Primosomal replication protein N from Alcaligenaceae posed a mixed chemical problem: at the site considered here, nonpolar side chains lay beside charged groups and a strand with exposed backbone. A minibinder had to cover the oily surface while satisfying the polar groups around it. The structures and binding effects described are model predictions, and experiments might show otherwise.

Target sequence: MFVNQVQLQARLLEVKPLRHTPAGLPALDLVLQHQSEIIEASHPRMIELIIHARILGETAMVMSGVALGSEVRVKGFLAQARKNSGRVILHIQSVQFPSNAVAMVHSTV

Starting minibinder: MKELLITVSKDGVKRRARVPYSSSQLAVFKAVALLAMALGELPHEKVSDYRRATEELLETGKPQTLDGVEISVRVVEAGEPDDDQ

Folding the sequences together gives this model.
Amino acid sequence: MFVNQVQLQARLLEVKPLRHTPAGLPALDLVLQHQSEIIEASHPRMIELIIHARILGETAMVMSGVALGSEVRVKGFLAQARKNSGRVILHIQSVQFPSNAVAMVHSTV
Amino acid sequence: MKELLITVSKDGVKRRARVPYSSSQLAVFKAVALLAMALGELPHEKVSDYRRATEELLETGKPQTLDGVEISVRVVEAGEPDDDQ
Repeated sequence: MFVNQVQLQARLLEVKPLRHTPAGLPALDLVLQHQSEIIEASHPRMIELIIHARILGETAMVMSGVALGSEVRVKGFLAQARKNSGRVILHIQSVQFPSNAVAMVHSTV
Repeated sequence: MKELLITVSKDGVKRRARVPYSSSQLAVFKAVALLAMALGELPHEKVSDYRRATEELLETGKPQTLDGVEISVRVVEAGEPDDDQ
């Protein structure tokens, strides 16, 4: 069976209001902005990507209050937005805040 | 004015947040989950474990541990420094 796994570090460009599916599951729609430099065929290439993403369940409730511009590292899978749609969205299955996002909390070592 | 000082720790690293003393269990759970995300990856399937651990934390007052992460809470006054000074 084919693999469908994506890892992406990005900023929250847009966070739509928390909604619920017909089954009552919390759902959060996001827009992520990614920038990076990739070496391709021995040459640097700047990558800019804006991608739509979705979180379902309790993670959606948790993420609904996160400030725009926050940096996240996410893992998930790609799927069409609708059956037979040309648009792809990232379905997020895990979230991490990189260490420089600790302005939200105090840190002690 | 009273606050809840929430501490989440993993591998000797601690993260803290303050929420109003009157915060709901849901608000405390969200703070715990966000702090856990700052300490490492939080998979979707583990989030409900943090919600249940938060419920137990608030019911008993005793620290809770899951997957090497410890969560605890203390009542403080607004403006009171953290104990780790």

At the start, the binder's first helix lay against target Met61, Val62 and Phe97. The following loop ran along the target strand around Val95, and the second helix met target Glu58, Thr59 and Gln93. All changes below were made in the binder.

## Step 1: Positions 15, 38 and 41

The first changes were Arg15→Gln/Ala38→Arg/Glu41→Pro. Arg15, in the second strand, had touched target Val102, and Ala38, in the first helix, had grazed Phe97. Glu41, in the loop, had formed a salt bridge with target Lys75 and a hydrogen bond with Ser94.

Computed binding went up, and this variant became the working design. Arg38 rested against target Phe97 and Pro41 against Gln96, while Gln15 had no steady partner and binder Leu35 left target Val105. Better cover of the aromatic ring and a stiffer loop may have outweighed the lost contacts, although no single change could be credited.

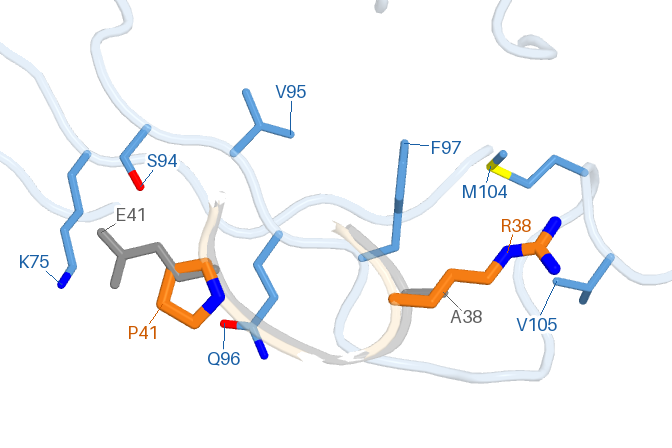
Glu41→Pro and Ala38→Arg near target Lys75, Gln96 and Phe97, with old side chains gray, new ones orange and target residues blue. Dashes in these pictures mark polar contacts in a single prediction; the text follows the consensus of the predictions, so the two can differ.

## Step 2: Position 37

Met37→Glu replaced a first-helix residue that nestled among target Val62, Met63, Val95 and Phe97 and shared a backbone hydrogen bond with Phe97. Computed binding went down sharply. The variant could not be placed reliably, probably because burying a carboxylate among nonpolar groups is costly.

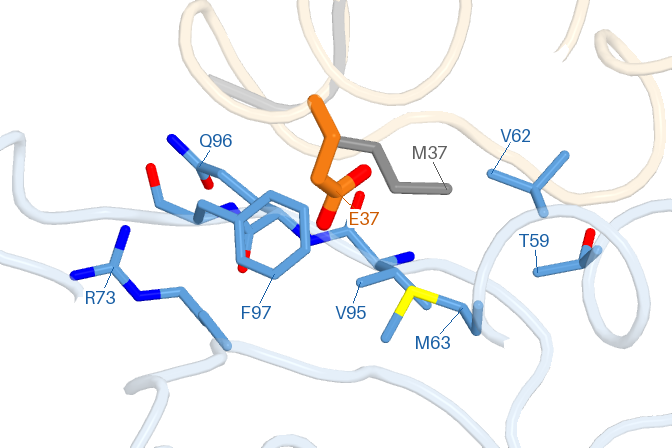
Met37→Glu laid onto the earlier design's pose, among target Val62, Met63, Val95 and Phe97.

## Step 3: Positions 29, 41 and 42

Before Phe29→Trp/Pro41→Glu/Leu42→Asp, Phe29 in the first helix touched target Val62, Pro41 touched Gln96, and the loop backbone at Leu42 hydrogen-bonded to that of Val95. A large drop in computed binding followed, leaving no dependable structure. The bulkier ring or the two added negative charges could have been responsible.

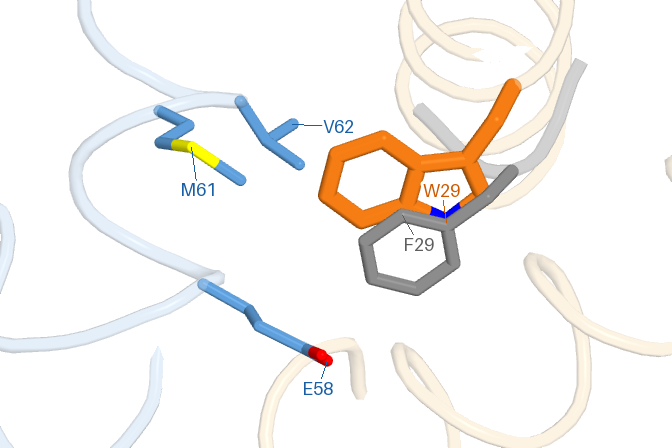
Phe29→Trp beside target Glu58, Met61 and Val62.

## Step 4: Positions 34, 41 and 44

Next came Leu34→Ile/Pro41→Asp/His44→Leu. Leu34, in the first helix, had contacted target Val62 and Phe97, and Pro41 had met Gln96. His44, in the second helix, had touched target Gly57 and Gln93, hydrogen-bonding to Thr59 and, backbone to backbone, to Gln93.

Computed binding stayed about level, and the changes were not kept. In a shifted pose, Ile34 retained both partners, Asp41 bonded to target Lys75 and Ser94, and Leu44 reached Ile55 and Ile92. These gains may have been offset by losing the hydrogen bond to target Thr59 and binder Met37's contact with Val62.

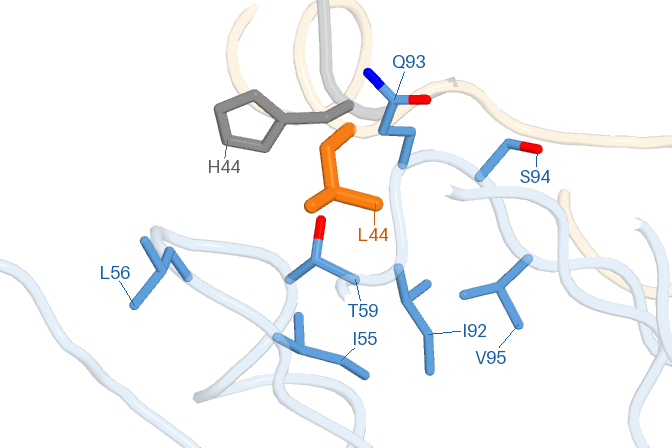
His44→Leu near target Ile55, Thr59, Ile92 and Gln93.

## Step 5: Position 42

Leu42→Phe altered the loop residue whose backbone paired with target Val95. Computed binding went down. The hydrogen bond survived, so the contacts did not explain the decline.

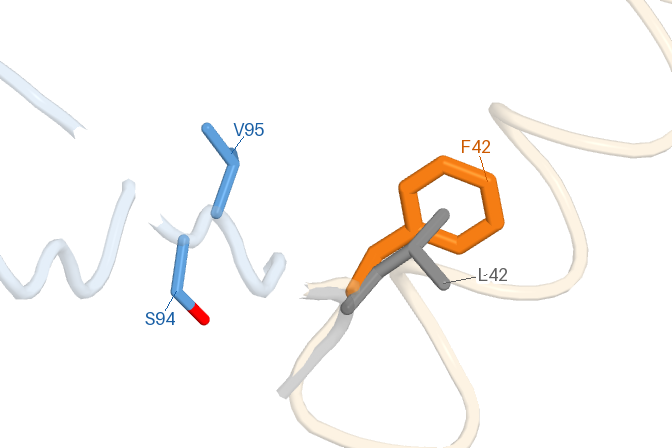
Leu42→Phe beside target Ser94 and Val95.

## Step 6: Position 30

Lys30→Glu reversed the charge of a first-helix residue that lay against target Val62 in the working design. The change lowered computed binding. Glu30 only brushed target Met61 and Val62, suggesting that lysine's longer hydrocarbon stem covered this surface better.

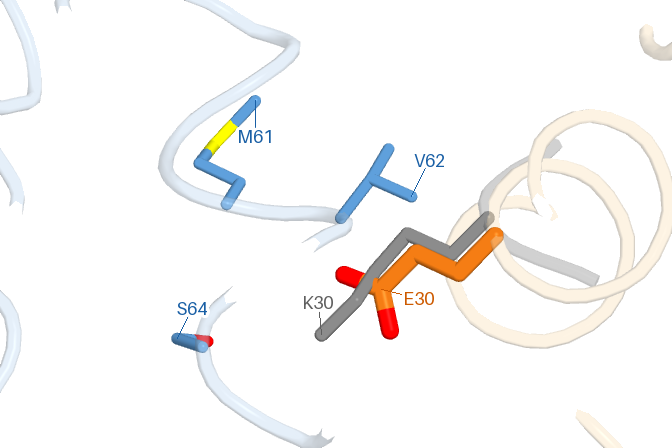
Lys30→Glu near target Met61, Val62 and Ser64.

## Step 7: Positions 33, 34 and 38

Ala33→Leu/Leu34→Met/Arg38→Tyr reshaped the first helix, where Ala33 had touched target Val62, Arg38 had touched Phe97, and Leu34 had touched both. Computed binding fell steeply. Each position kept its partners, and Tyr38 added target Ala101. However, binder Phe29 moved from target Val62 to Glu58, Met37 lost Met63, and His44 lost its bond to Thr59. Extra bulk may have disturbed the seating of the helix.

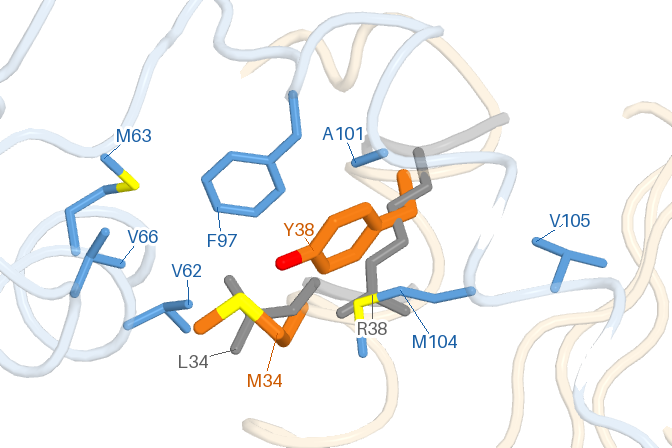
Leu34→Met and Arg38→Tyr near target Val62, Phe97 and Ala101.

## Step 8: Position 42

Leu42→Asn put a polar side chain on the residue paired with target Val95. Computed binding went down, although the backbone bond remained. As with phenylalanine, the contacts offered no explanation; leucine perhaps supported the loop's shape better than either.

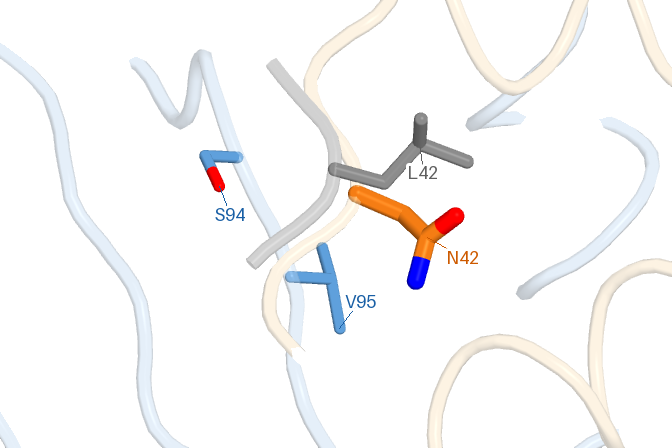
Leu42→Asn beside target Ser94 and Val95.

## Step 9: Positions 41, 42 and 43

Pro41→Gln/Leu42→Gln/Pro43→Phe rewrote the loop. Pro41 had contacted target Gln96, Leu42 had bonded to Val95, and Pro43 had skimmed Gln93 and Ser94. Computed binding went far down, and no trustworthy complex emerged. Removing both prolines may have loosened the loop, though replacing Leu42 could also have contributed.

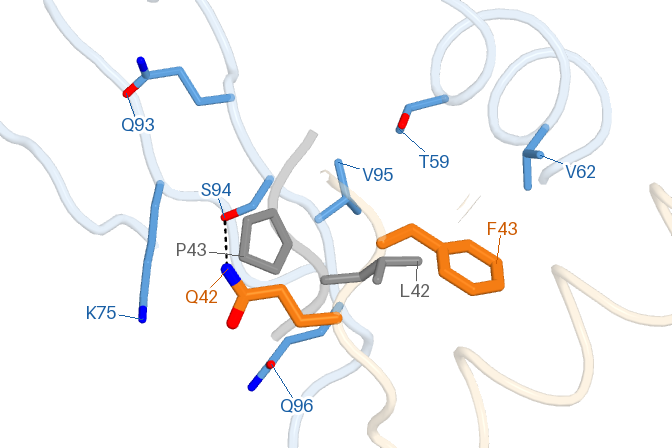
Leu42→Gln and Pro43→Phe along target Gln93, Ser94, Val95 and Gln96.

## Step 10: Position 38

Arg38→Val shortened the side chain lying on target Phe97. This alone sent computed binding sharply down, and the binder's placement became uncertain. Valine probably lacked the reach to cover the ring, and its β-branched shape also suits helices poorly.

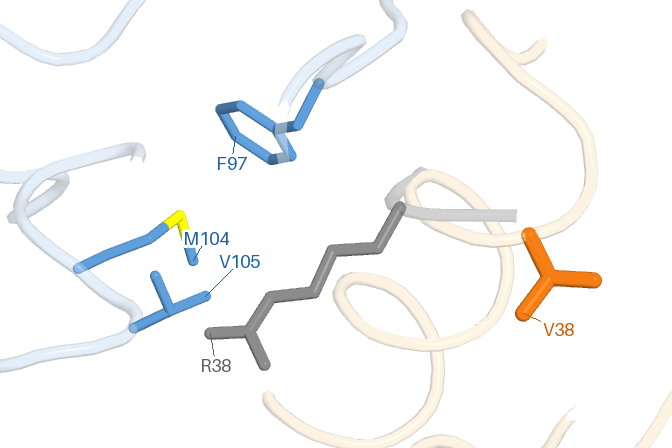
Arg38→Val laid onto the earlier design's pose, near target Phe97, Met104 and Val105.

## Step 11: Positions 2, 38 and 42

Lys2→Arg/Arg38→Ala/Leu42→Asp involved a first-strand residue with no steady contact and the partners of target Phe97 and Val95, respectively. The fall in computed binding was large. Arg2 remained unengaged, Ala38 merely grazed target Phe97 and Val102, and Asp42 lost the Val95 bond. The binder shifted, gaining contacts with target Met61 while its His44 lost both hydrogen bonds. The changes at 38 and 42 were the likelier causes, as both positions had been sensitive alone.

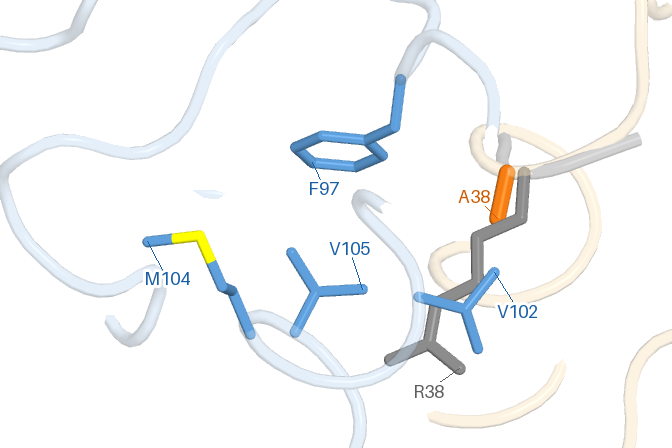
Arg38→Ala near target Phe97 and Val102.

## Step 12: Position 44

His44→Asn exchanged a ring for a small amide at the residue that touched target Gly57 and bonded to Thr59 and Gln93. Computed binding went up, and the change joined those from step 1 in the working design. Asn44 kept both hydrogen bonds and added one to the backbone of target Ile92. Binder Ser48 gained a backbone hydrogen bond to target Glu58, although Arg51 packed less closely there. The amide, able to donate and accept hydrogen bonds, probably fitted this cluster of polar groups better.

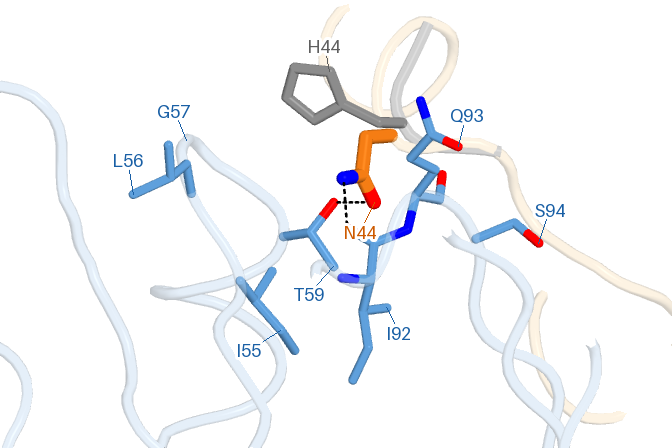
His44→Asn among target Thr59, Ile92 and Gln93.

## Step 13: Position 26

Leu26→Gly removed a first-helix side chain with no lasting target contact. Computed binding was essentially unchanged, so leucine stayed. Gly26 also lacked a partner, while binder Lys30 moved from target Met61 to Val62 and Arg51 settled against Glu58. The leucine apparently contributed little to the interface.

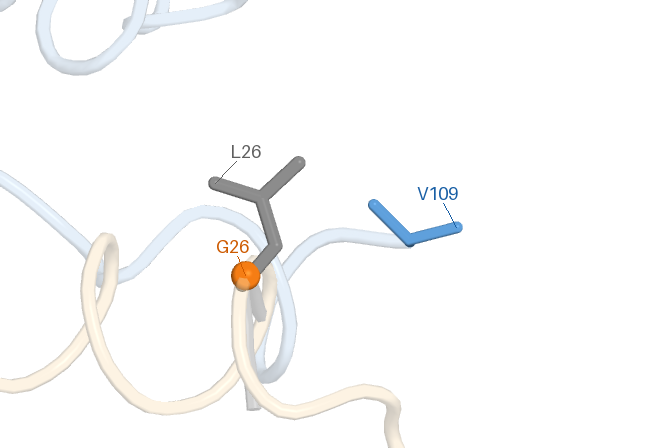
Leu26→Gly with target Val109.

## Step 14: Position 25

Gln25→Ala trimmed the neighbouring residue, also without a steady target partner. Computed binding held level, and the working design was retained. Ala25 made no stable contact either, consistent with a position outside the interface.

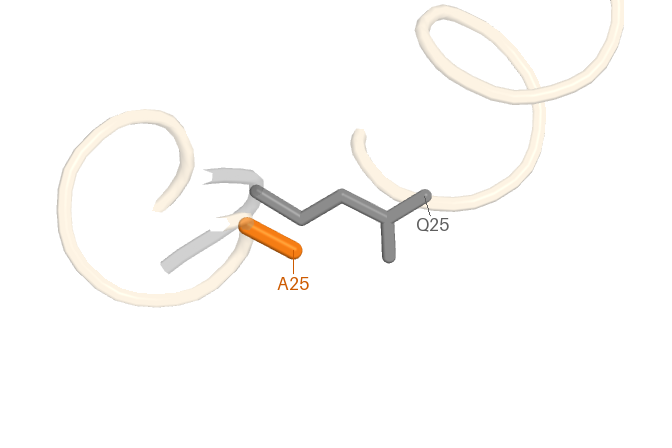
Gln25→Ala, with no target residue close enough to be drawn.

## Step 15: Position 42

Leu42→Phe was repeated opposite target Val95, now with Asn44 present. Once more, computed binding went down. The Val95 bond persisted, but binder Asn44 switched its hydrogen bond from the backbone of target Ile92 to that of Leu56, and Ser48 lost its bond to Glu58. The larger ring may have nudged the adjoining helix.

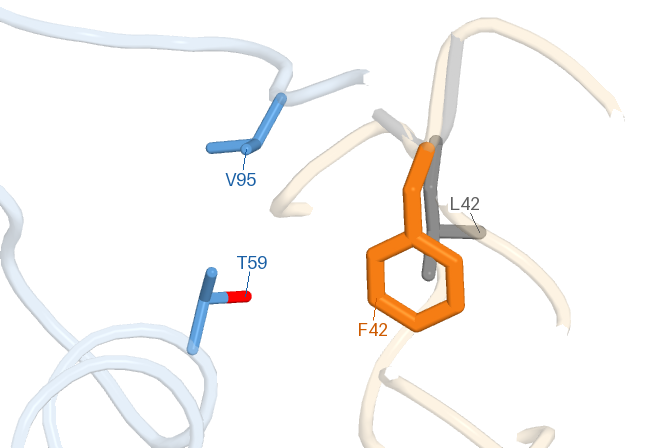
Leu42→Phe near target Thr59 and Val95.

## Step 16: Positions 20, 27 and 30

In Pro20→Glu/Ala27→Val/Lys30→Phe, only Lys30 had a steady partner, target Met61; Pro20 lay in the second strand and Ala27 in the first helix. Computed binding dropped heavily. With no reliable arrangement to inspect, crowding at the interface could not be distinguished from disruption of the binder's fold.

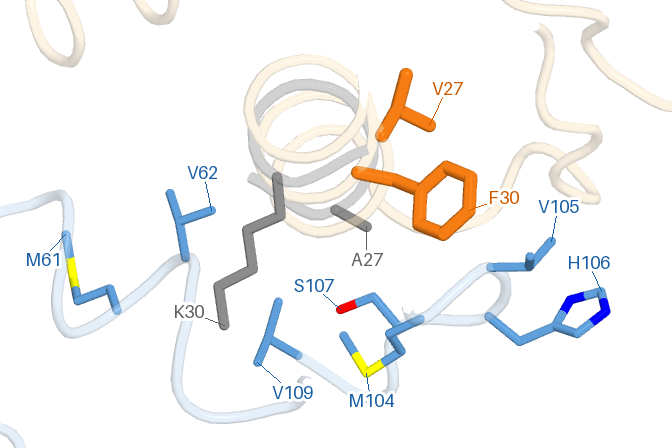
Lys30→Phe and Ala27→Val laid onto the earlier design's pose, near target Met61, Val62 and Val105.

## Step 17: Position 44

Asn44→Leu removed the amide that bonded to target Thr59 and Ile92. Computed binding declined. Leu44 touched both residues and target Ile55, and kept the backbone bond to Gln93. Nonpolar contact apparently could not repay the loss of the side-chain hydrogen bonds.

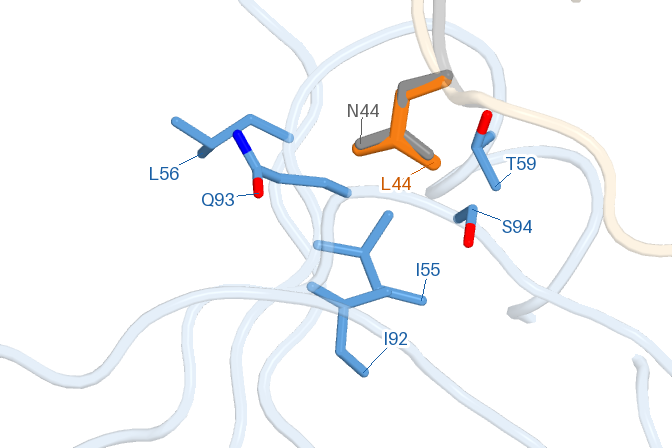
Asn44→Leu among target Ile55, Thr59, Ile92 and Gln93.

## Step 18: Positions 37, 42 and 47

Met37→Arg/Leu42→Tyr/Val47→Phe affected the methionine in the target's nonpolar pocket, the loop partner of target Val95, and a second-helix contact with target Glu58. Computed binding went down greatly, and no pose could be assigned with confidence. A buried charge at 37 was a plausible cause, as in step 2, but either new ring could have added to the loss.

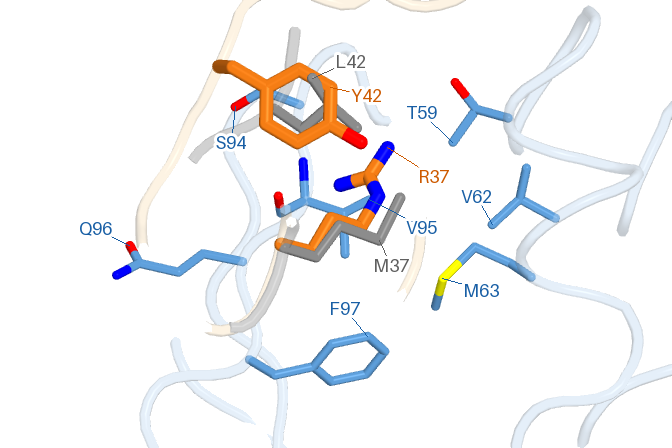
Met37→Arg and Leu42→Tyr laid onto the earlier design's pose, near target Val62, Met63, Val95 and Phe97.

## The resulting design

The best design came from step 12 and carried Arg15→Gln/Ala38→Arg/Glu41→Pro/His44→Asn. Its computed binding was far above that of the start, and its interface was predicted with confidence.

Final sequence: MKELLITVSKDGVKQRARVPYSSSQLAVFKAVALLAMRLGPLPNEKVSDYRRATEELLETGKPQTLDGVEISVRVVEAGEPDDDQ

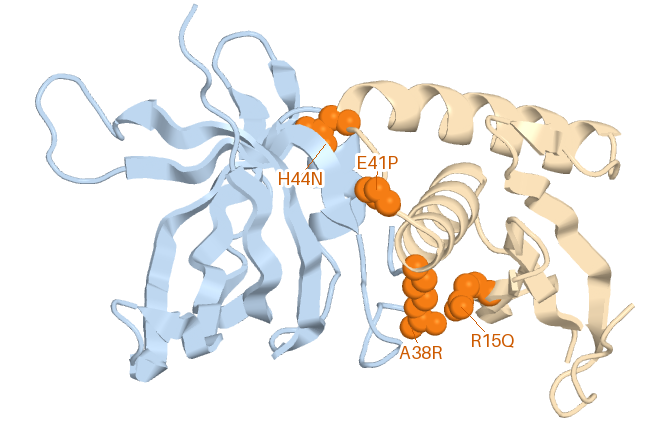
The final complex, with the target pale blue, the binder pale orange and side chains that differ from the start as orange spheres.

The predictions favored a largely nonpolar helical face over target Val62 and Phe97, built from binder Phe29, Ala33, Leu34 and Met37, with the methionine also reaching target Met63 and Val95. Long side chains suited the borders, with Lys30 by target Met61 and Arg38 on Phe97. Backbone hydrogen bonds from binder positions 37, 42 and 44 fastened target Phe97, Val95 and Gln93. Leucine was preferred at 42 and a small polar amide at 44, while binder Val47, Ser48 and Arg51 engaged target Glu58. Proline at 41 was compatible, though never tested alone.

The predictions disfavored charge at binder position 37, glutamate at 30, short side chains at 38, aromatic or polar replacements at 42, and leucine in place of Asn44. Combined changes that added bulk to the helical face or removed both loop prolines also lowered computed binding.